Client: This site on a bacterial LysR family transcriptional regulator mixes greasy side chains with acids, bases and polar groups, spread over helices, strands and loops. How does a nanobody cover the greasy parts while satisfying the polar ones?

The target sequence is MELRHLKYFVTVAEELSFSRAAVRLDISQPTLSRQIKNLEDELNVVLFLRQSDGLILTEGGKFFLEQSKRYFTSQSCRRANPQGSLH

The starting nanobody is DVQLVESGGGSVQAGGSLRLSCAASGKTSIIQIMGWFRQAPGKEREGVAAGVVGESLTYYADSVKGRFTVSLDNAENTVYLQMNSLKPEDTALYYCAAARNVLGGILDPDDYLYWGQGTQVTVSS

Backbone model:
Amino acid sequence: MELRHLKYFVTVAEELSFSRAAVRLDISQPTLSRQIKNLEDELNVVLFLRQSDGLILTEGGKFFLEQSKRYFTSQSCRRANPQGSLH
Amino acid sequence: DVQLVESGGGSVQAGGSLRLSCAASGKTSIIQIMGWFRQAPGKEREGVAAGVVGESLTYYADSVKGRFTVSLDNAENTVYLQMNSLKPEDTALYYCAAARNVLGGILDPDDYLYWGQGTQVTVSS
Repeated sequence: MELRHLKYFVTVAEELSFSRAAVRLDISQPTLSRQIKNLEDELNVVLFLRQSDGLILTEGGKFFLEQSKRYFTSQSCRRANPQGSLH
Repeated sequence: DVQLVESGGGSVQAGGSLRLSCAASGKTSIIQIMGWFRQAPGKEREGVAAGVVGESLTYYADSVKGRFTVSLDNAENTVYLQMNSLKPEDTALYYCAAARNVLGGILDPDDYLYWGQGTQVTVSS
């Protein structure tokens, strides 16, 4: 699972719209949808469902979103701690 | 492979009830979505009800909301459709279907990979 696919997932979850997320990510909507489907296949979990009144997260999607947010928060903390010594 | 077998169809008077069952066998671990579809003579196949395996999320066609209940038994790999307050317009061949995921709506048949042979439901006035 590539970090880019995690970013795609988080962006779709924030927008609750493939079309709006695709605009933010500067990729086509069909490409974004396919990448999310591939992620779901890799995880063996349905993350989103499309309904007549919009896109929703499943319970699996909500759980994966929480895990994804923790990963990005941990990554930011590591970047804020530059190297400790010069040699 | 996945095999789906429906049962529970039959004839009933308007206002009556029926319960459909669909047992899945084979490589069922890849199934994440199960649902019911129906096709009346001369009409297109339409989604009736569906649910996500292992979750409480269920979805219904507007025409059956409040009358039909879908439920999934993960331990038995079985999906049920409880049909109450049946109407003559509910008469159709009812299909069980399963998917790994869906690109369209959960009641859109195009993404469902596995299908049963169907069970007839007939509602007389």

Consultant: We can take it round by round, comparing each variant with the template, the best design so far. All structures and binding verdicts here are computed, not measured. Numbering runs sequentially along each chain, with no antibody scheme, and substitutions are always in the binder, whose three recognition loops are CDR1, CDR2 and CDR3.

Client: Is Val102Ile, in CDR3, deleterious to binding?

Consultant: Yes, it is predicted to be deleterious. Val102 only grazes target Leu49, and with isoleucine the complex has no reliable modelled arrangement. There may be no room for an extra carbon.

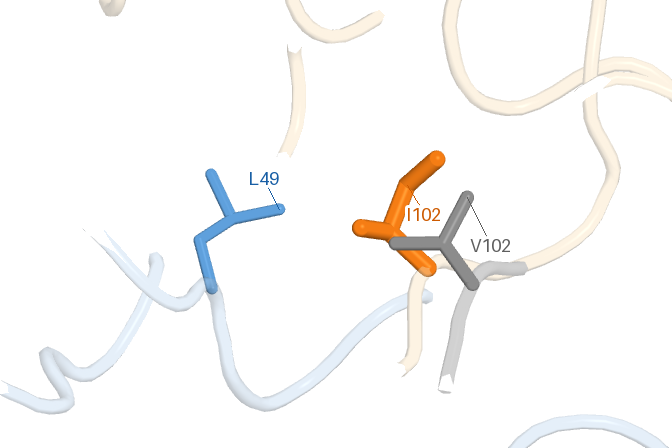
Val102Ile beside target Leu49, with the old side chain gray, the new one orange and target residues blue. Only one of the repeated predictions is pictured each time, with dashes for its possible hydrogen bonds; the text goes by what most predictions agree on, which may be fewer bonds.

Client: What happens to binding with Gly104Asp, Ile106Leu and Asp108Leu, all in CDR3?

Consultant: It likely goes down. In the template, Gly104 brushes target Arg50, Ile106 rests on target Leu49, and Asp108 has no consistent partner. An acid near an arginine sounds attractive, but the variant's placement is uncertain and no single substitution can be blamed.

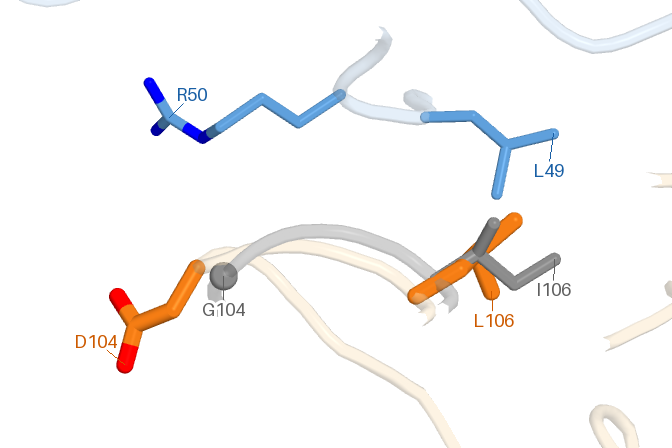
Ile106Leu and Gly104Asp with target Leu49 and Arg50.

Client: Is the Asn101Glu version a better binder than the template?

Consultant: No, it is predicted to be poorer. CDR3's Asn101 hydrogen-bonds to target Lys37 and Asp41. No dependable structure emerges for glutamate, but I infer that a longer, negative side chain sits badly near target Glu40 and Asp41.

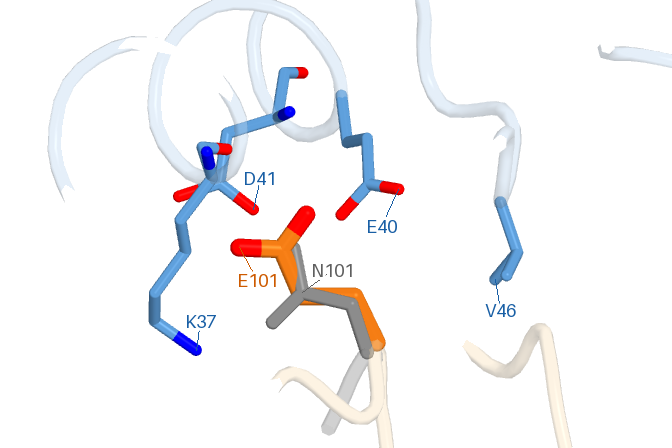
Asn101Glu overlaid on the template's pose, with target Lys37, Glu40, Asp41 and Val46.

Client: Does combining Tyr59Arg, Arg100Tyr and Leu103Ile harm binding?

Consultant: Yes, the prediction is that it does. CDR2's Tyr59 lies against target Leu49 and Gln51, hydrogen-bonding to the latter. In CDR3, Arg100 bonds to the backbone of target Asp41, and Leu103 leans on target Lys37. All three contact residues change at once, and the model finds no convincing fit.

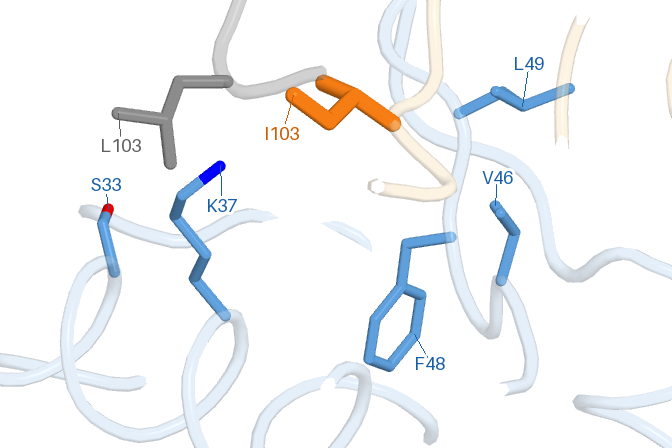
Leu103Ile overlaid on the template's pose, with target Ser33, Lys37, Val46, Phe48 and Leu49.

Client: Where does binding go with Tyr59Arg and Leu103Arg?

Consultant: Probably down, and the docking is again unclear. One arginine replaces the ring lying on target Leu49, while the other brings positive charge toward target Lys37. Either could be costly.

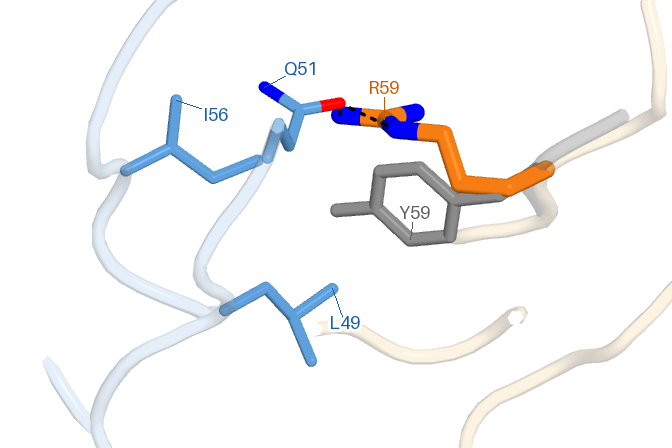
Tyr59Arg with target Leu49, Gln51 and Ile56.

Client: Would Gln32Thr with Leu103Tyr make a better binder?

Consultant: No, a poorer one is expected. CDR1's Gln32 lies against target Asn44 and Val46. Threonine has less reach, and tyrosine is bulkier than the leucine beside target Lys37, but without a trustworthy structure those are only possible causes.

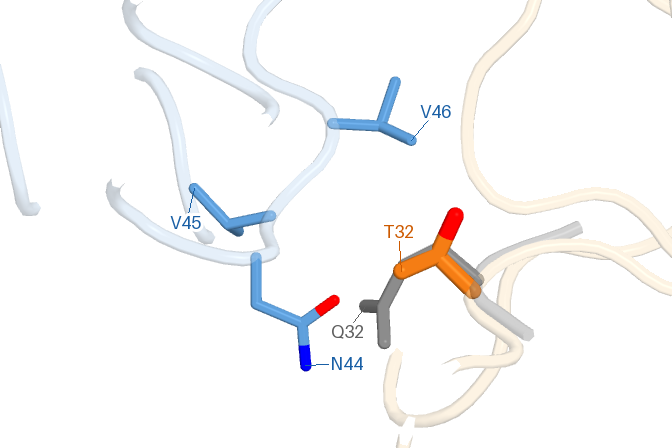
Gln32Thr with target Asn44, Val45 and Val46.

Client: Are Gly104Trp and Ile106Met deleterious together?

Consultant: Yes, by prediction. They put a large ring where glycine skims target Arg50, and a flexible chain where branched isoleucine meets target Leu49. The variant has no well-defined position, so its contacts cannot tell us which matters.

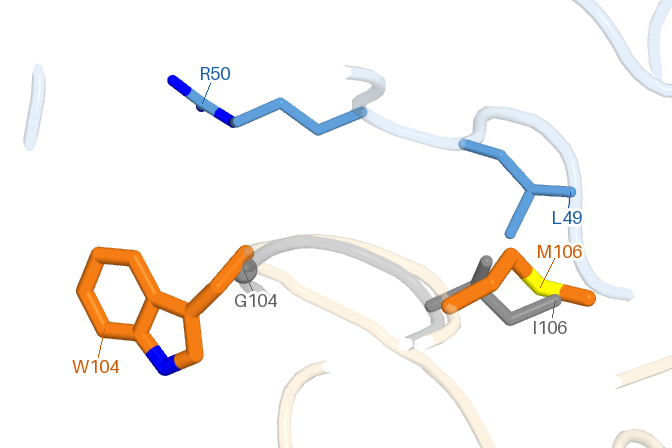
Gly104Trp and Ile106Met overlaid on the template's pose, with target Leu49 and Arg50.

Client: What happens with Glu55Met and Tyr59Ile, both in CDR2?

Consultant: Binding likely falls, and the fit becomes uncertain. Glu55 lies against target Thr58 and Glu59 and hydrogen-bonds to the backbone of target Glu59 and Gly60. Methionine removes a like-charge pairing but is a poor substitute for those bonds, and isoleucine lacks Tyr59's hydroxyl.

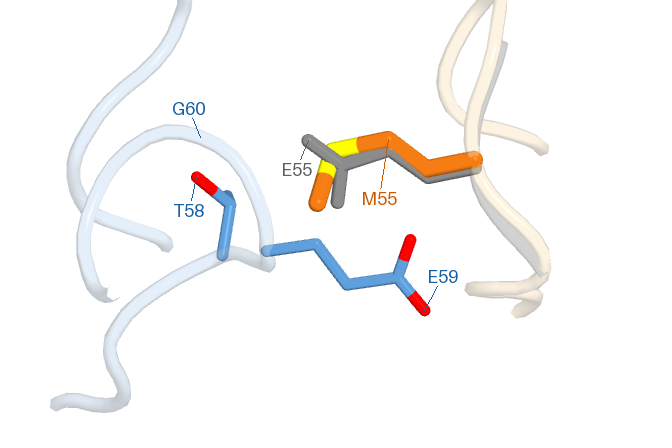
Glu55Met overlaid on the template's pose, with target Thr58, Glu59 and Gly60.

Client: Does a variant with Ser56Thr, Asn101Gln and Val102Ile beat the template?

Consultant: No, it is modelled as poorer, with no settled arrangement. Each substitution adds a carbon: at Ser56 in CDR2, which grazes target Glu59, at Asn101 by target Lys37 and Asp41, and at Val102 by target Leu49. Val102Ile was unfavorable alone, so the other two remain hard to judge.

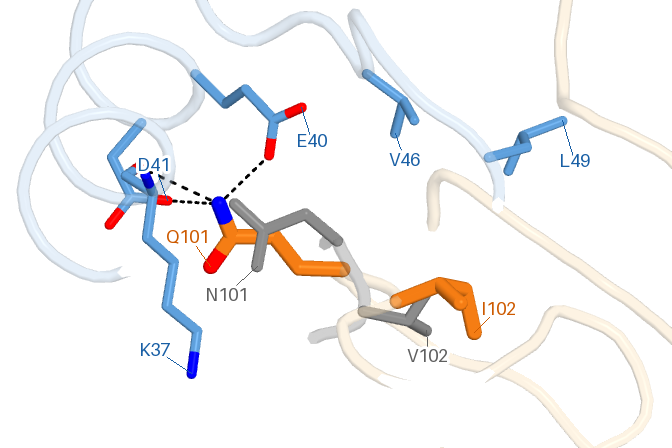
Asn101Gln and Val102Ile with target Lys37, Glu40, Asp41, Val46 and Leu49.

Client: Is the pair Arg100Ser and Asn101Ser harmful?

Consultant: Yes, it is predicted to be. Both original residues hydrogen-bond to target Asp41. Serines may be too short to do the same, though no credible structure is available to confirm it.

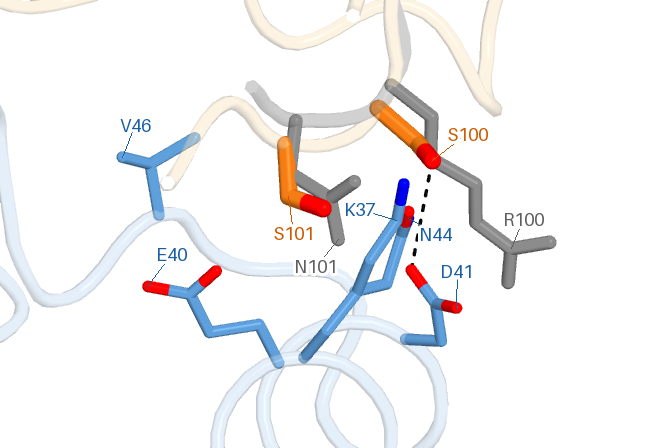
Asn101Ser and Arg100Ser with target Lys37, Glu40, Asp41, Asn44 and Val46.

Client: What happens to binding in the Val102Gly variant?

Consultant: It likely goes up, by a large margin. Valine's glancing contact with target Leu49 gives way to a hydrogen bond between the backbones of Gly102 and target Arg50. Elsewhere, binder Gln32 gains a hydrogen bond to target Asn44, binder Val52 settles on target Leu49, and binder Asn101 trades its bond to target Lys37 for one to Glu40.

I infer that having no side chain lets CDR3 bend or approach closely enough to meet the target strand, which also fits isoleucine's result. This becomes the template.

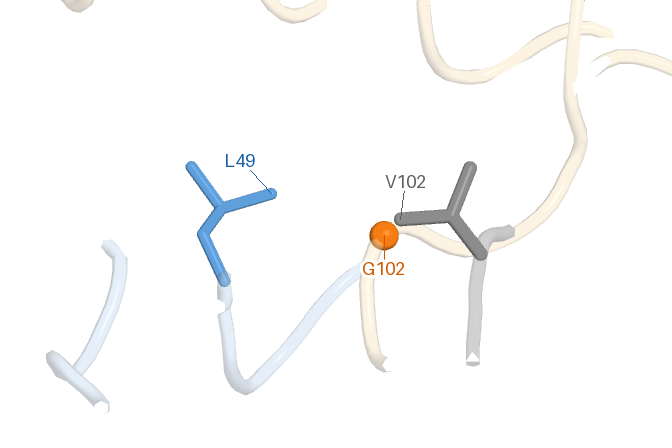
Val102Gly beside target Leu49.

Client: Is the version with Tyr59Gln and Gly102Ser a better binder than this template?

Consultant: No, it is predicted to be far poorer, and cannot be placed reliably. Glutamine removes a ring that now covers target Leu49, Gln51 and Ile56. Serine restores a side chain where the backbone meets target Arg50. Either could account for the drop.

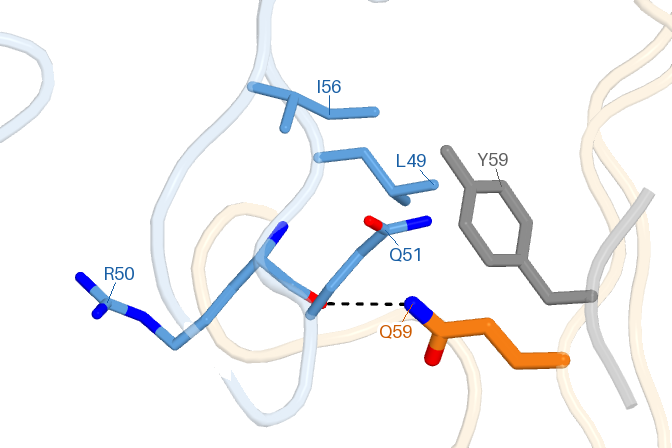
Tyr59Gln with target Leu49, Arg50, Gln51 and Ile56.

Client: Is Gln32Thr deleterious on its own?

Consultant: Yes, it is computed to be deleterious. Glutamine touches target Asn44 and Val46 and hydrogen-bonds to both the backbone and side chain of that asparagine. Threonine keeps only the Val46 contact, presumably because it is too short. Binder Val52 picks up target Val46, while binder Tyr59 loses target Ile56.

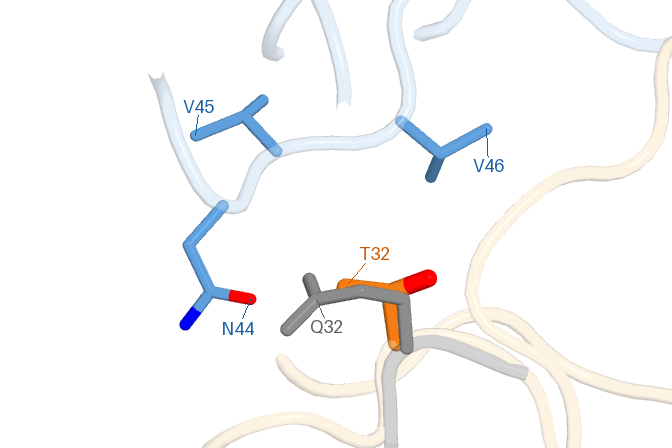
Gln32Thr with target Asn44, Val45 and Val46.

Client: How does binding respond to Glu55Asp with Ile106Met?

Consultant: It likely drops sharply, leaving no clear docking. Aspartate shortens the side chain reaching the backbone of target Glu59 and Gly60. Methionine replaces an isoleucine that rests on target Leu49 and, in this template, pairs backbones with target Arg50. This round cannot separate the two.

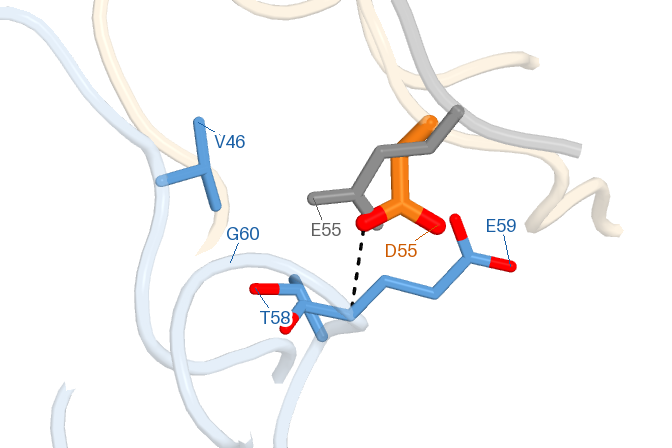
Glu55Asp with target Val46, Thr58, Glu59 and Gly60.

Client: Do Glu55Asn, Tyr59Thr and Arg100His give a better binder?

Consultant: No, a much poorer one is predicted, with an unresolved fit. Arg100 forms a salt bridge with target Asp41 in the template, and histidine is shorter and mostly uncharged. The other two substitutions shrink the side chains facing target Glu59 and Leu49, so several contacts are at risk together.

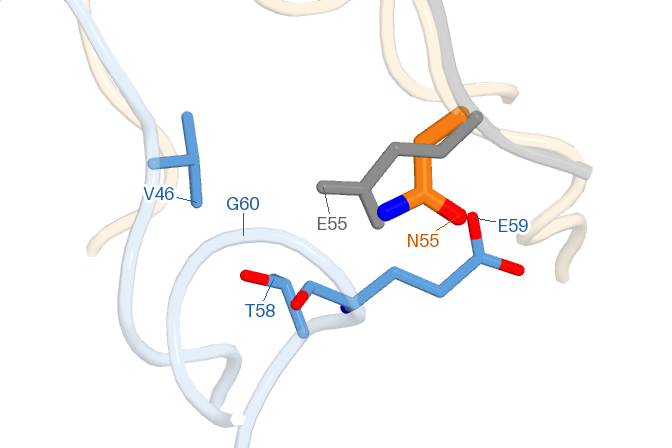
Glu55Asn overlaid on the template's pose, with target Val46, Thr58, Glu59 and Gly60.

Client: Is Ile30Leu with Glu55Leu deleterious?

Consultant: Yes, strongly so in the prediction. CDR1's Ile30 only skims target Asn44, whereas leucine at 55 cannot make glutamate's hydrogen bonds to the target backbone. I suspect the latter, but it is not isolated and the variant's structure is uncertain.

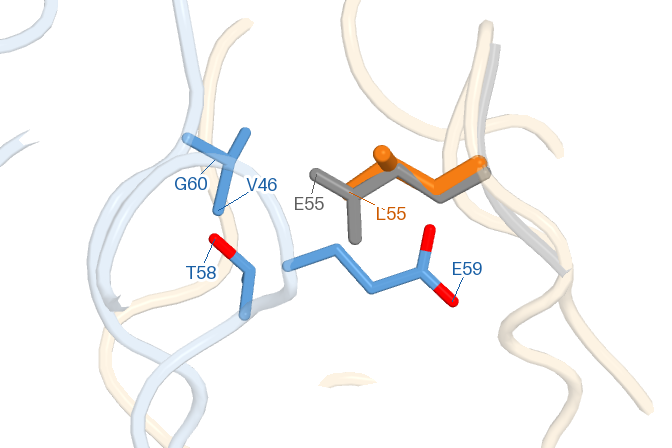
Glu55Leu overlaid on the template's pose, with target Val46, Thr58, Glu59 and Gly60.

Client: What happens with Val52Leu and Glu55Asp, both in CDR2?

Consultant: Binding likely stays put, so the template stays too. Leucine keeps valine's contact with target Leu49 and also reaches Thr58. Aspartate still touches target Glu59 but loses Thr58 and the hydrogen bonds to the backbone, and binder Tyr59 loses target Ile56.

The added packing may offset those losses. Either way, glutamate at 55 is not indispensable, and the earlier drop with Ile106Met cannot simply be pinned on aspartate.

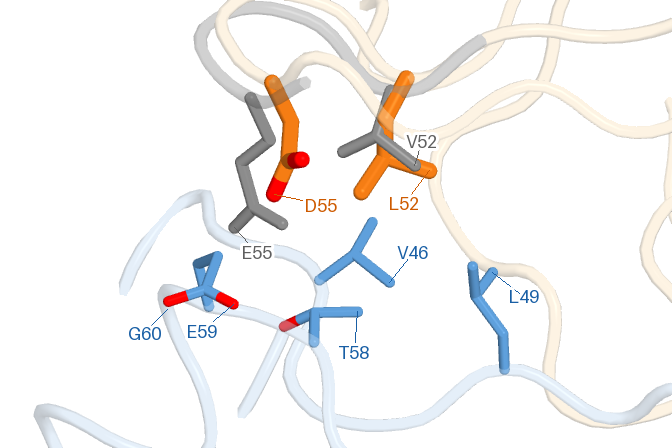
Glu55Asp and Val52Leu with target Val46, Leu49, Thr58, Glu59 and Gly60.

Client: Is the Ser29Arg and Gly104Arg version a better binder?

Consultant: Yes, it is predicted to be better, and both substitutions enter the template. The contacts do not explain why. Arg29 in CDR1 keeps serine's backbone hydrogen bond to target Asn44, and Arg104, like glycine, only brushes target Arg50.

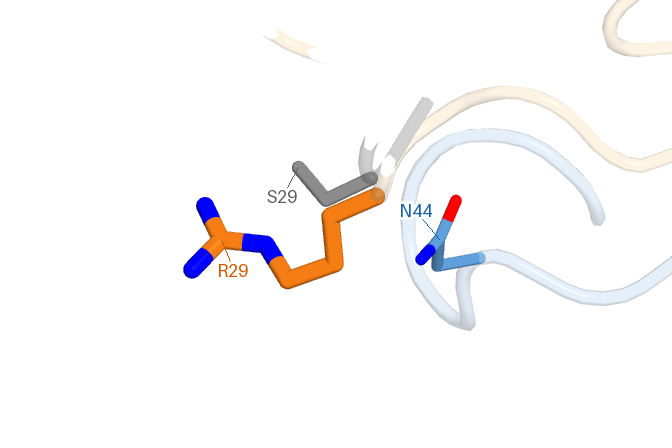
Ser29Arg beside target Asn44.

Client: Are Ile31Val, Gln32Lys and Leu57Tyr deleterious as a set?

Consultant: No, they are predicted to be advantageous, and all three carry forward. In CDR1, position 31 has no consistent contact before or after. Lys32 gives up glutamine's bond to the side chain of target Asn44, but keeps the bond to its backbone and still lies against Asn44 and Val46.

In CDR2, Leu57 rested on target Thr58, whereas Tyr57 covers target Leu49 and Ile56 and hydrogen-bonds to Gln51. Binder Glu55 gains a bond to target Thr58, and binder Tyr59 bonds to the side chain and backbone of target Ser52. A ring with a hydroxyl plausibly suits this mixed surface, though no substitution earns the credit alone.

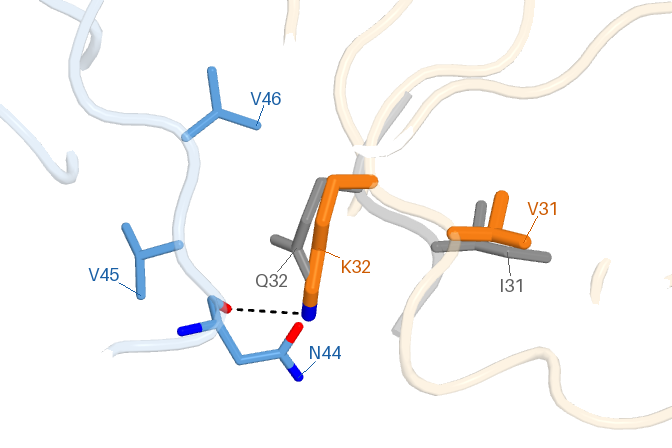
Gln32Lys and Ile31Val with target Asn44, Val45 and Val46.

Client: Which design is best overall?

Consultant: That last one, carrying Ser29Arg, Ile31Val, Gln32Lys, Leu57Tyr, Val102Gly and Gly104Arg. It is predicted to bind far better than the start, with a confidently modelled interface.

Its sequence is DVQLVESGGGSVQAGGSLRLSCAASGKTRIVKIMGWFRQAPGKEREGVAAGVVGESYTYYADSVKGRFTVSLDNAENTVYLQMNSLKPEDTALYYCAAARNGLRGILDPDDYLYWGQGTQVTVSS

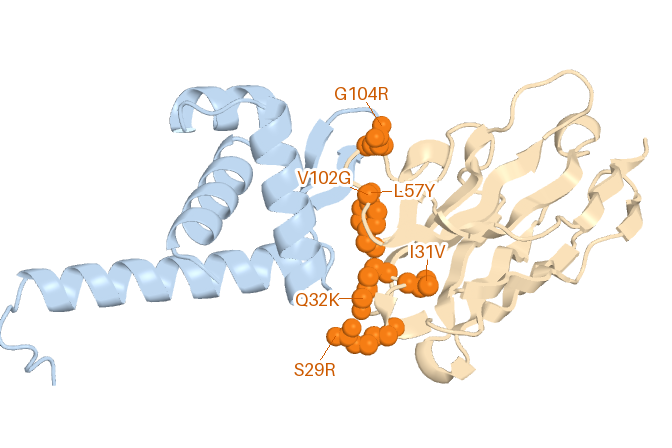
The whole final complex, with the target pale blue, the binder pale orange and side chains that differ from the start as orange spheres.

Client: So what does this target want from a binder?

Consultant: Above all, the predictions favor a CDR3 whose backbone can meet target Arg50. Binder Gly102, Leu103 and Ile106 all hydrogen-bond to it through their backbones, and glycine at 102 is the one gain traced to a single substitution. Nonpolar side chains flank those bonds: Leu103 against target Phe18, Ile36, Lys37 and Phe48, and Ile106 against target Leu49 and Gln51.

Around that core, they favor hydrogen-bond donors for the target's acids, with binder Arg100 bridging to Asp41 and binder Asn101 bonding to Glu40 and Asp41. In CDR1, a long polar residue at 32 reaches target Asn44, while binder Ile33 covers target Val46. In CDR2, the favored design has an aliphatic residue at 52 on target Leu49, tyrosines at 57 and 59 around target Gln51, and glutamate at 55 bonding to the backbone of target Glu59 and Gly60. Arginines at 29 and 104 help as a pair, for unclear reasons.

The clearest things to avoid are bulk at 102, glutamate at 101 and threonine at 32. Variants replacing Tyr59, Arg100, Leu103 or Ile106, or making 55 nonpolar, are also predicted to bind less well, but each carries other substitutions, so those cautions are less certain.